Scientist: A tryptophan sits midway along one strand of our target, a GIY-YIG domain-containing protein from the Terrabacteria group, and our nanobody is modelled against that strand.

The target sequence is: MGYVYMLRCADGTFYVGSTRDLGRRLVQHQEGRGSAYTRRRLPVELQWSEEFARIDEAFAWEKRLQGWSHAKRLAFLEGGLDAVVGWSARERAKSRAAAGA

The starting nanobody is: DVQLVESGGGLVQPGGSLRLSCAASGFDIERSSMGWFRQAPGKEREFIGAISGTGDFKYYAVSEKGRFTISRDNSKNTLYLQMNSLRPEDTAVYYCAARGKGAFFTNSGGYDYWGQGTLVTVSS

Folding the sequences together gives this model.
């Protein structure tokens, strides 16, 4: 089993990671032993996770989510994967509409 | 036709306990992530806790640590919330929620199905 997960940090930013043991990893982060990023931004709170049969599947998703903007991560947390389908096209449409004003 | 029905709410004295049930129909809760939320009058809906689709992992809001326990009975297709040491500030409508996949969220945006809610009032 593998898990990809997203934490909300104290500064409002998000941390994305993957692990074979989500419970142990969360404790590590909360105790300041998870990563340098989260250690400087405690407390952290779990916002989302997904489980996969294989850890390499979770790692692939970690890399995808790490490339997302803050706004896209917020949309995802509020509305799931469906909210981020077509995200780039909708953002371009908003910019085009604003420019046409 | 998916339905979640909460029950077990009611009036309880401070320090008391309640066990809430969430009966699912039209949907097999086995391998489904489920969560409990509550909404007090005039406030935003608040995350209480969640259980993963496999049941191997449970996560609780920090403020609820140690007082609330999530469990489920797959043979009855029912999710439970055991609430102990209740306080007046626990007064709220309590909701269960389910995601159709094995993942879970700590916010309401990731859940596909919701119950109607059950009222819990903690008052002397």
């Amino acid at each position: 089993m593998g898990y990809v997960y997203m934490l909300r940090c104290a500064d409002g930013t998000f941390y994305v990671g993957s692990t074979r043991d989500l419970g142990r990893r969360l404790v590590q982060h909360q105790e300041g032993r998870g990563s340098a990023y989260t250690r400087r931004r405690l407390p952290v709170e779990l916002q989302w996770s997904e489980e996969f049969a294989r850890i390499d599947e979770a790692f692939a998703w970690e890399k995808r989510l790490q490339g997302w903007s803050h706004a896209k991560r917020l949309a995802f947390l509020e509305g799931g994967l469906d909210a981020v389908v077509g995200w780039s096209a909708r953002e371009r449409a908003k910019s085009r509409a604003a420019a046409g004003a | 036709d998916v339905q979640l029905v909460e029950s077990g709410g009611g009036l309880v004295q401070p320090g008391g306990s309640l066990r809430l049930s969430c009966a699912a129909s039209g949907f097999d809760i086995e391998r489904s992530s489920m969560g409990w939320f509550r909404q007090a009058p005039g406030k935003e809906r608040e995350f209480i806790g969640a259980i993963s689709g496999t049941g191997d992992f449970k996560y609780y809001a920090v403020s609820e640590k140690g007082r609330f326990t999530i469990s489920r009975d797959n043979s009855k297709n029912t999710l439970y919330l055991q609430m102990n040491s209740l306080r007046p500030e626990d007064t709220a409508v309590y909701y269960c929620a389910a995601r159709g996949k094995g993942a879970f969220f700590t916010n309401s945006g990731g859940y596909d199905y919701w119950g109607q809610g059950t009222l819990v009032t903690v008052s002397s």

How do they meet?

Colleague: All the structures and binding outcomes here come from computation, and none from measurement. Numbering runs sequentially along each chain, without an antibody scheme. The tryptophan is target W48, and binder F105 in CDR3 rests against it and target F76. On either side, binder F104 and T106 form backbone-to-backbone hydrogen bonds with target S49 and Q47, like neighbouring strands in a sheet. From CDR2, F57 and Y59 cover a leucine-rich patch, while T54 hydrogen bonds to target E51.

Scientist: With that as the working design, what does N107R in CDR3 do?

Colleague: Computed binding goes down. Binder N107 only grazes target Q47, L77 and E78. Arginine could in principle pair with that glutamate, but this candidate has no reliable placement on the target, so the contacts don't explain the drop. We keep the starting design.

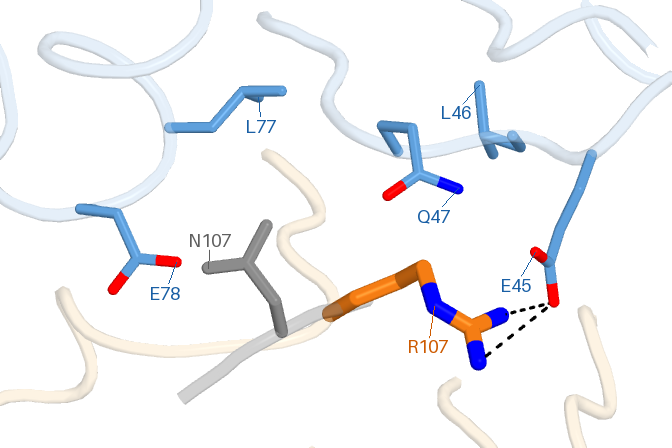
Binder mutation N107R, with the old side chain in gray, the new one in orange, and target residues including Q47, L77 and E78 in blue. In every panel, a dashed line is a polar contact in that particular model; the text goes by what most predictions agree on, which may be fewer bonds.

Scientist: What about F57W in CDR2?

Colleague: It lowers computed binding, so F57 stays. The phenylalanine lies against target L22, G23 and L26, on a helix where glycine's lack of a side chain lets a ring approach closely. Tryptophan may be too large for that spot, though its position is too uncertain to tell.

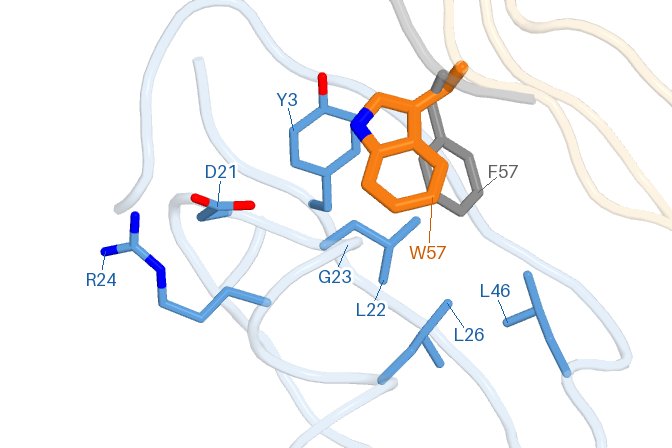
Binder mutation F57W near target L22, G23, L26 and L46.

Scientist: And F57W+Y59E+F105Q+G110H, across both loops?

Colleague: Down again for computed binding. In the working design, binder Y59 touches target L26 and L46 and hydrogen bonds to the L46 backbone, F105 meets the target's aromatic pair, and G110 skims target L77. The new arrangement is unresolved. Trading two rings for polar side chains plausibly costs hydrophobic contact, but F57W is already unfavorable alone, and I can't divide the blame.

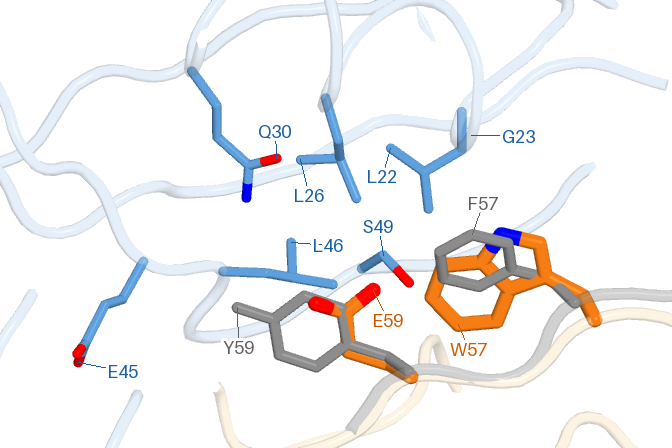
Binder mutations F57W and Y59E, laid onto the earlier design's pose beside target L22, G23, L26 and L46.

Scientist: How does T54R+Y59W+F105Y+N107Y fare?

Colleague: Its computed binding falls, and we leave it behind. Every replacement is larger, including those where binder T54 bonds to target E51 and binder Y59 to the target L46 backbone. Crowding or the loss of those hydroxyl groups could be responsible, but no dependable model of the complex shows which.

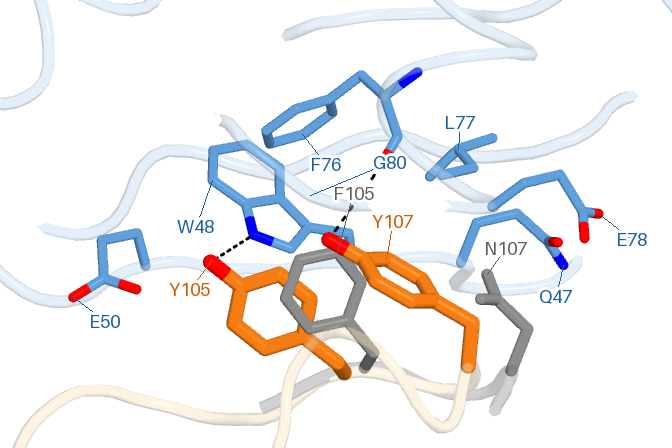
Binder mutations F105Y and N107Y with target Q47, W48, F76, L77 and E78.

Scientist: What comes of G110A in CDR3?

Colleague: Computed binding holds about level. The glycine brushes target L77, and alanine brushes both L77 and E78. There seems to be room for a methyl group at this edge, but little for it to do. The working design keeps G110.

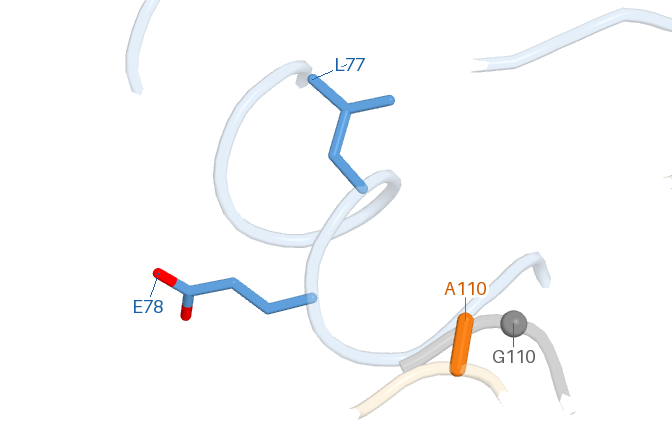
Binder mutation G110A beside target L77 and E78.

Scientist: And F104R, in the same loop?

Colleague: That sends computed binding down. Binder F104 lays its ring against target L46 while its backbone pairs with target S49. Arginine can't be placed with confidence. My inference is that a charged group is costly next to leucine, where it would shed water without much in return. The mutation is dropped.

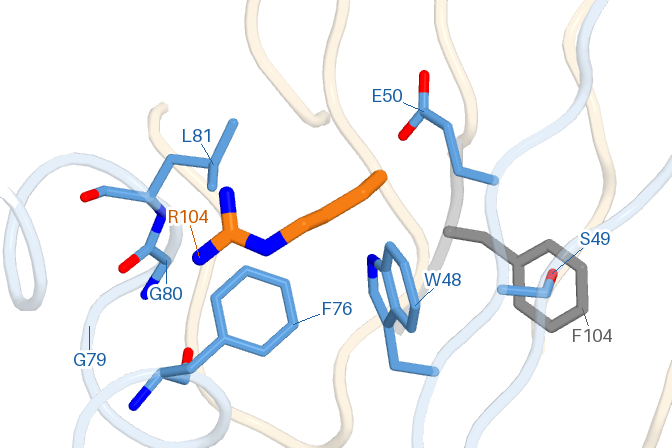
Binder mutation F104R, laid onto the earlier design's pose near target W48, S49, E50 and F76.

Scientist: Suppose the candidate is Y59T+G102E+F104R+T106V.

Colleague: Computed binding drops. Beforehand, binder Y59, F104 and T106 all lean on target L46, with Y59 and T106 also hydrogen bonding to its backbone, and binder G102 lightly touches target E51. The contacts afterwards are uncertain. Since F104R is unfavorable by itself, this says little about the other three mutations.

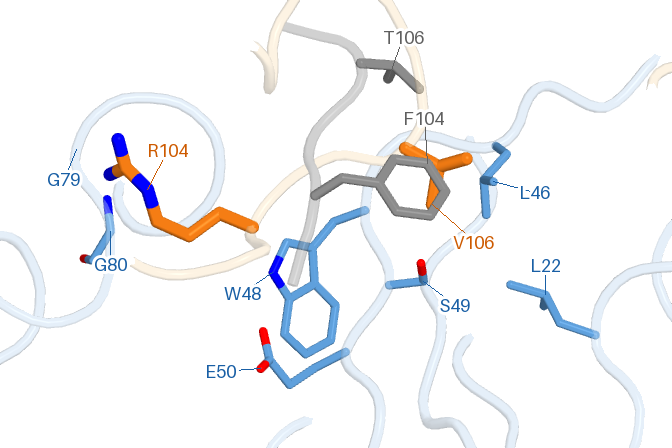
Binder mutations F104R and T106V with target L46, W48, S49 and E50.

Scientist: What does F105Y do on its own?

Colleague: It leaves computed binding about where it is. Phenylalanine contacts target W48 and F76, whereas tyrosine retains only W48. That suggests a ring against the tryptophan is the useful feature, with the added hydroxyl bringing no net benefit. We stay with F105.

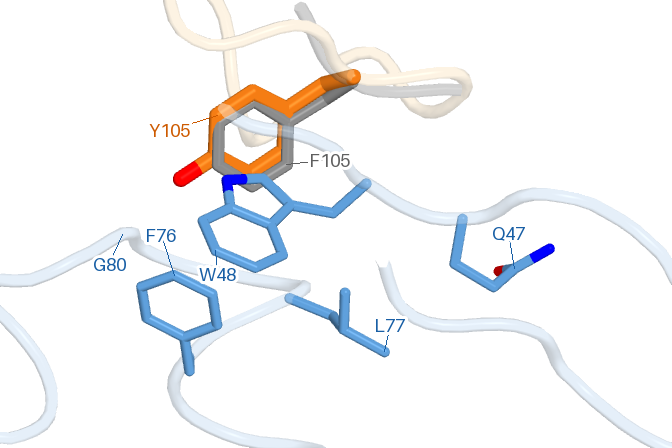
Binder mutation F105Y beside target W48, F76 and L77.

Scientist: And its neighbour, with T106L?

Colleague: There computed binding declines. Binder T106 sits against target L46, offers its hydroxyl to the L46 backbone, and pairs its own backbone with target Q47. Leucine has no trustworthy modelled position. It is longer and lacks threonine's branch next to the backbone, a shape that favors strands, so it may fit this stretch poorly. T106 remains.

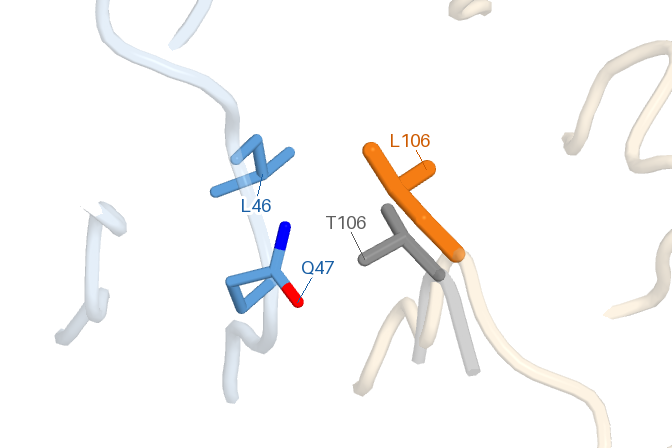
Binder mutation T106L with target L46 and Q47.

Scientist: What happens with T54K+A103N+T106H+G110I?

Colleague: Computed binding goes down, and none of them is kept. Binder A103 normally nestles against target E50, T54 bonds to target E51, T106 pairs with the target strand, and G110 lies at the rim. All four gain bulk, which might disturb the fit, but the candidate's position is too doubtful to identify a cause.

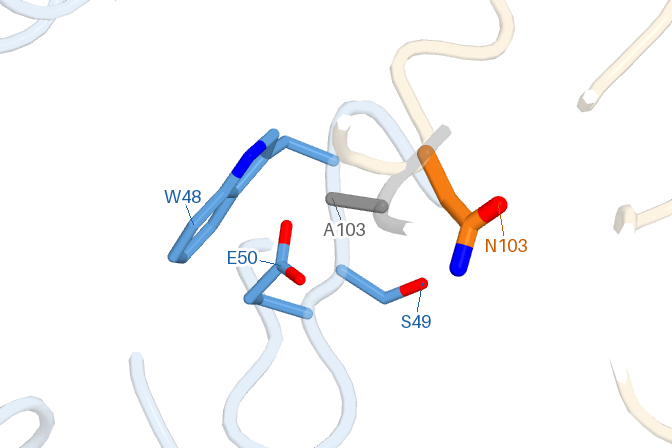
Binder mutation A103N near target W48, S49 and E50.

Scientist: How about S52R+A103L+F104I+N107V?

Colleague: This combination also reduces computed binding. Binder S52, in CDR2, has only a glancing contact with target E51, and N107 is similarly peripheral, while A103 and F104 rest on target E50 and L46 respectively. No clear arrangement emerges for their replacements, leaving the loss unexplained. The starting sequence is still the working design.

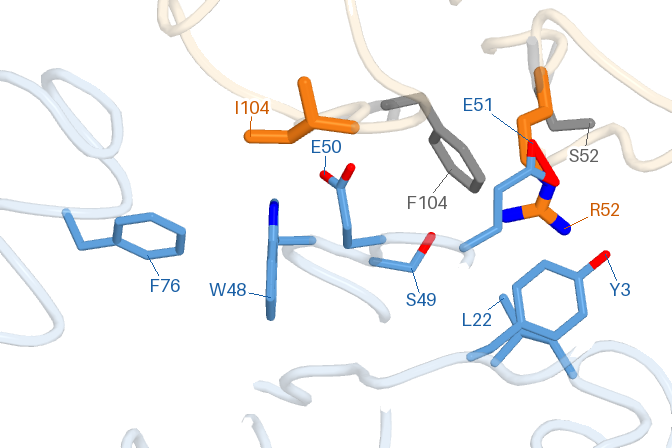
Binder mutations F104I and S52R, laid onto the earlier design's pose by target Y3, W48, S49, E50 and E51.

Scientist: What does R99S in CDR3 give?

Colleague: Computed binding goes up, and R99S enters the working design. Neither arginine nor serine makes a lasting contact with the target, although binder F104 now also presses against target S49. The effect looks indirect: removing a long, charged side chain may let CDR3 settle better along the strand.

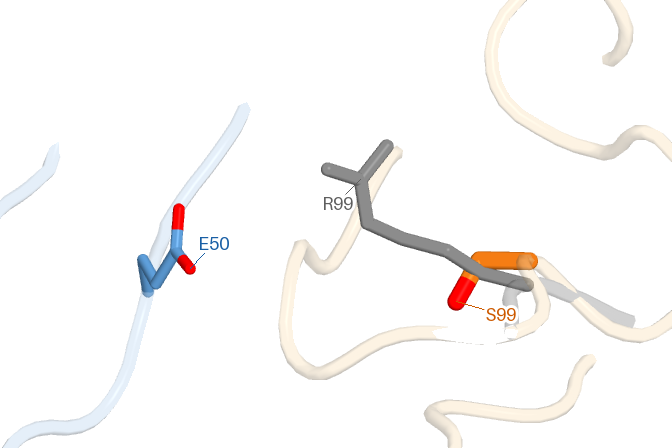
Binder mutation R99S with target E50.

Scientist: From there, what about S52T+T54N+D56L+F57L, all in CDR2?

Colleague: They take computed binding down. In the working design, binder S52 and T54 both hydrogen bond to target E51, D56 grazes target M1 and Y3, and F57 spans target Y3, L22, G23, L26 and L46. The candidate can't be positioned reliably. Disturbing the bonds to E51 or losing the broad ring could each matter, and we carry none of these forward.

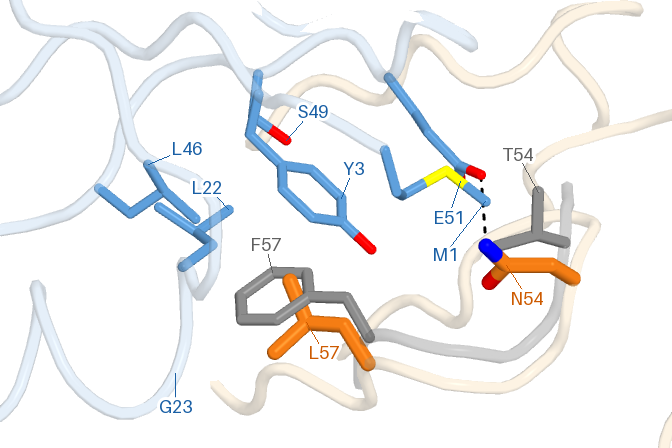
Binder mutations F57L and T54N among target M1, Y3, L22, G23, L46 and E51.

Scientist: And F104L in CDR3?

Colleague: Computed binding rises sharply, so F104L joins R99S. Leucine preserves the backbone pairing with target S49 but gives up the ring's contacts with target L46 and S49. Meanwhile, binder F105 gains contact with target L77. I infer that a smaller, still nonpolar side chain lets the loop seat its neighbour better. Together with F104R, this suggests that both size and charge matter here.

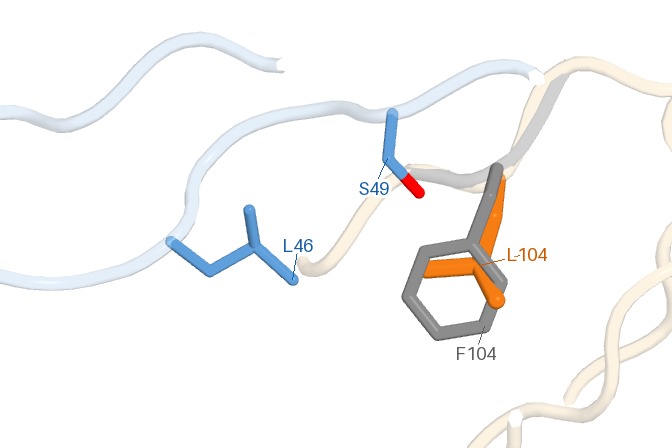
Binder mutation F104L beside target L46 and S49.

Scientist: What does N107L do in that background?

Colleague: Computed binding falls steeply, and we keep N107. The asparagine makes only faint contact with target Q47 and L77, and the leucine candidate has no convincing placement. This position may prefer a polar group, but such light contacts don't account for so large a loss.

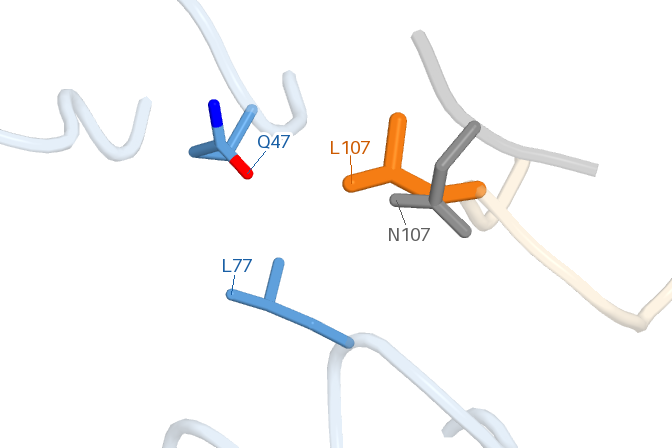
Binder mutation N107L with target Q47 and L77.

Scientist: How does S52R in CDR2 fare as a single mutation?

Colleague: It brings computed binding far down. Serine hydrogen bonds to target E51. Arginine forms a salt bridge with E51, hydrogen bonds to target S49, and lies against target Y3, E50 and E51. Binder Y59 also gains a bond to the target L46 backbone, and F105 reaches target G80. However, the backbones of binder G53 and T54 lose their bonds to E51, and binder F57 loses target Y3. Those losses may outweigh the attractive new charge pair. S52 stays.

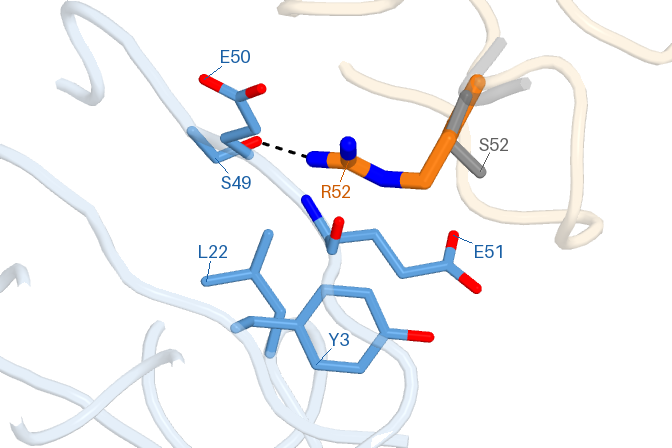
Binder mutation S52R among target Y3, S49, E50 and E51.

Scientist: And S52E+D56G+T106V+N107R, across both loops?

Colleague: Computed binding goes up, and all four are kept. Binder E52 exchanges serine's bond to target E51 for hydrogen bonds to target S49 and the backbones of E50 and E51, while resting against all three and target Y3. A carboxylate can accept bonds from backbone amides, which may explain how it suits an acidic stretch. Binder G56 skims target E51, where aspartate skims M1 and Y3. Binder G55 gains a backbone bond to E51, while G53 loses its own and T54 loses its side-chain bond and packing there.

In CDR3, V106 keeps the backbone pairing with target Q47 and leans on Q47 in place of L46. It lacks threonine's hydroxyl bond but retains the branched shape. Binder R107 goes beyond asparagine's light touch, hydrogen bonding to target Q47, lying along L77 and E78, and forming a salt bridge with E78, despite the nearby positive charge of target R8. Binder Y59 regains its bond to the target L46 backbone, and A103 its contact with target E50. No single mutation can take the credit, and N107R's opposite result alone suggests that context matters.

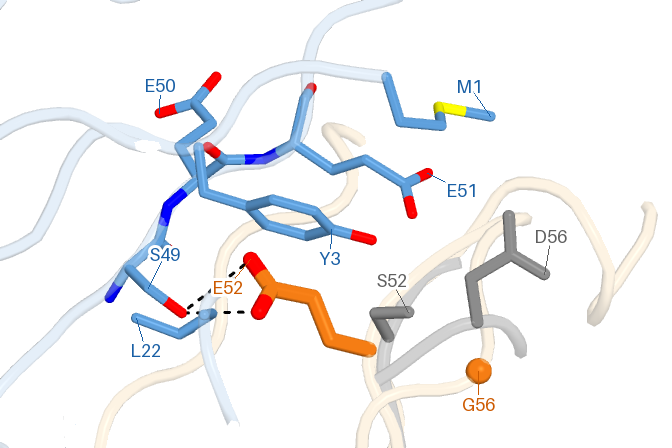
Binder mutations S52E and D56G with target M1, Y3, S49, E50 and E51.

Scientist: Which design is best overall?

Colleague: It is S52E+D56G+R99S+F104L+T106V+N107R, with computed binding far above the start and a confidently predicted interface.

Its sequence is: DVQLVESGGGLVQPGGSLRLSCAASGFDIERSSMGWFRQAPGKEREFIGAIEGTGGFKYYAVSEKGRFTISRDNSKNTLYLQMNSLRPEDTAVYYCAASGKGALFVRSGGYDYWGQGTLVTVSS

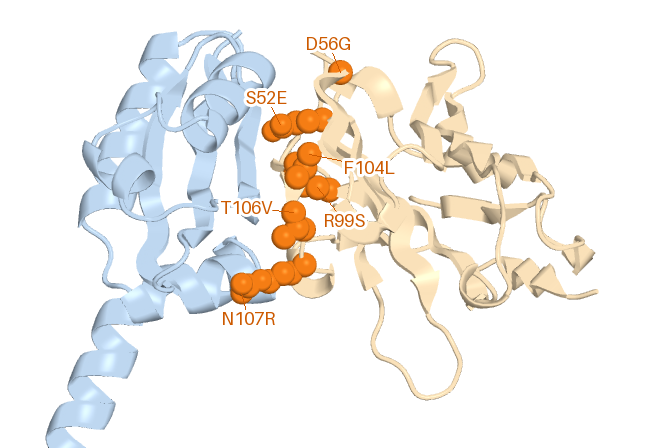
The whole final complex, with the target in pale blue, the binder in pale orange, and side chains that differ from the start as orange spheres.

Scientist: So what does this target want from a binder?

Colleague: The predictions favor a CDR3 that pairs its backbone with target Q47 and S49. That stretch does best with leucine at binder 104, an aromatic ring at 105 against target W48, and a compact, branched valine or threonine at 106. Serine at 99 appears to help indirectly. In CDR2, they favor keeping F57 and Y59 over the patch formed by target L22, L26 and L46, along with backbone hydrogen bonds to target E51. Binder E52 facing the target backbone and R107 facing target E78 are supported only as part of their combination with G56 and V106.

As single mutations, the predictions disfavor tryptophan at binder 57, arginine at 52, 104 or 107, and leucine at 106 or 107. Above all, they favor side chains that leave the backbone pairing intact, and a new salt bridge alone is no assurance of better computed binding.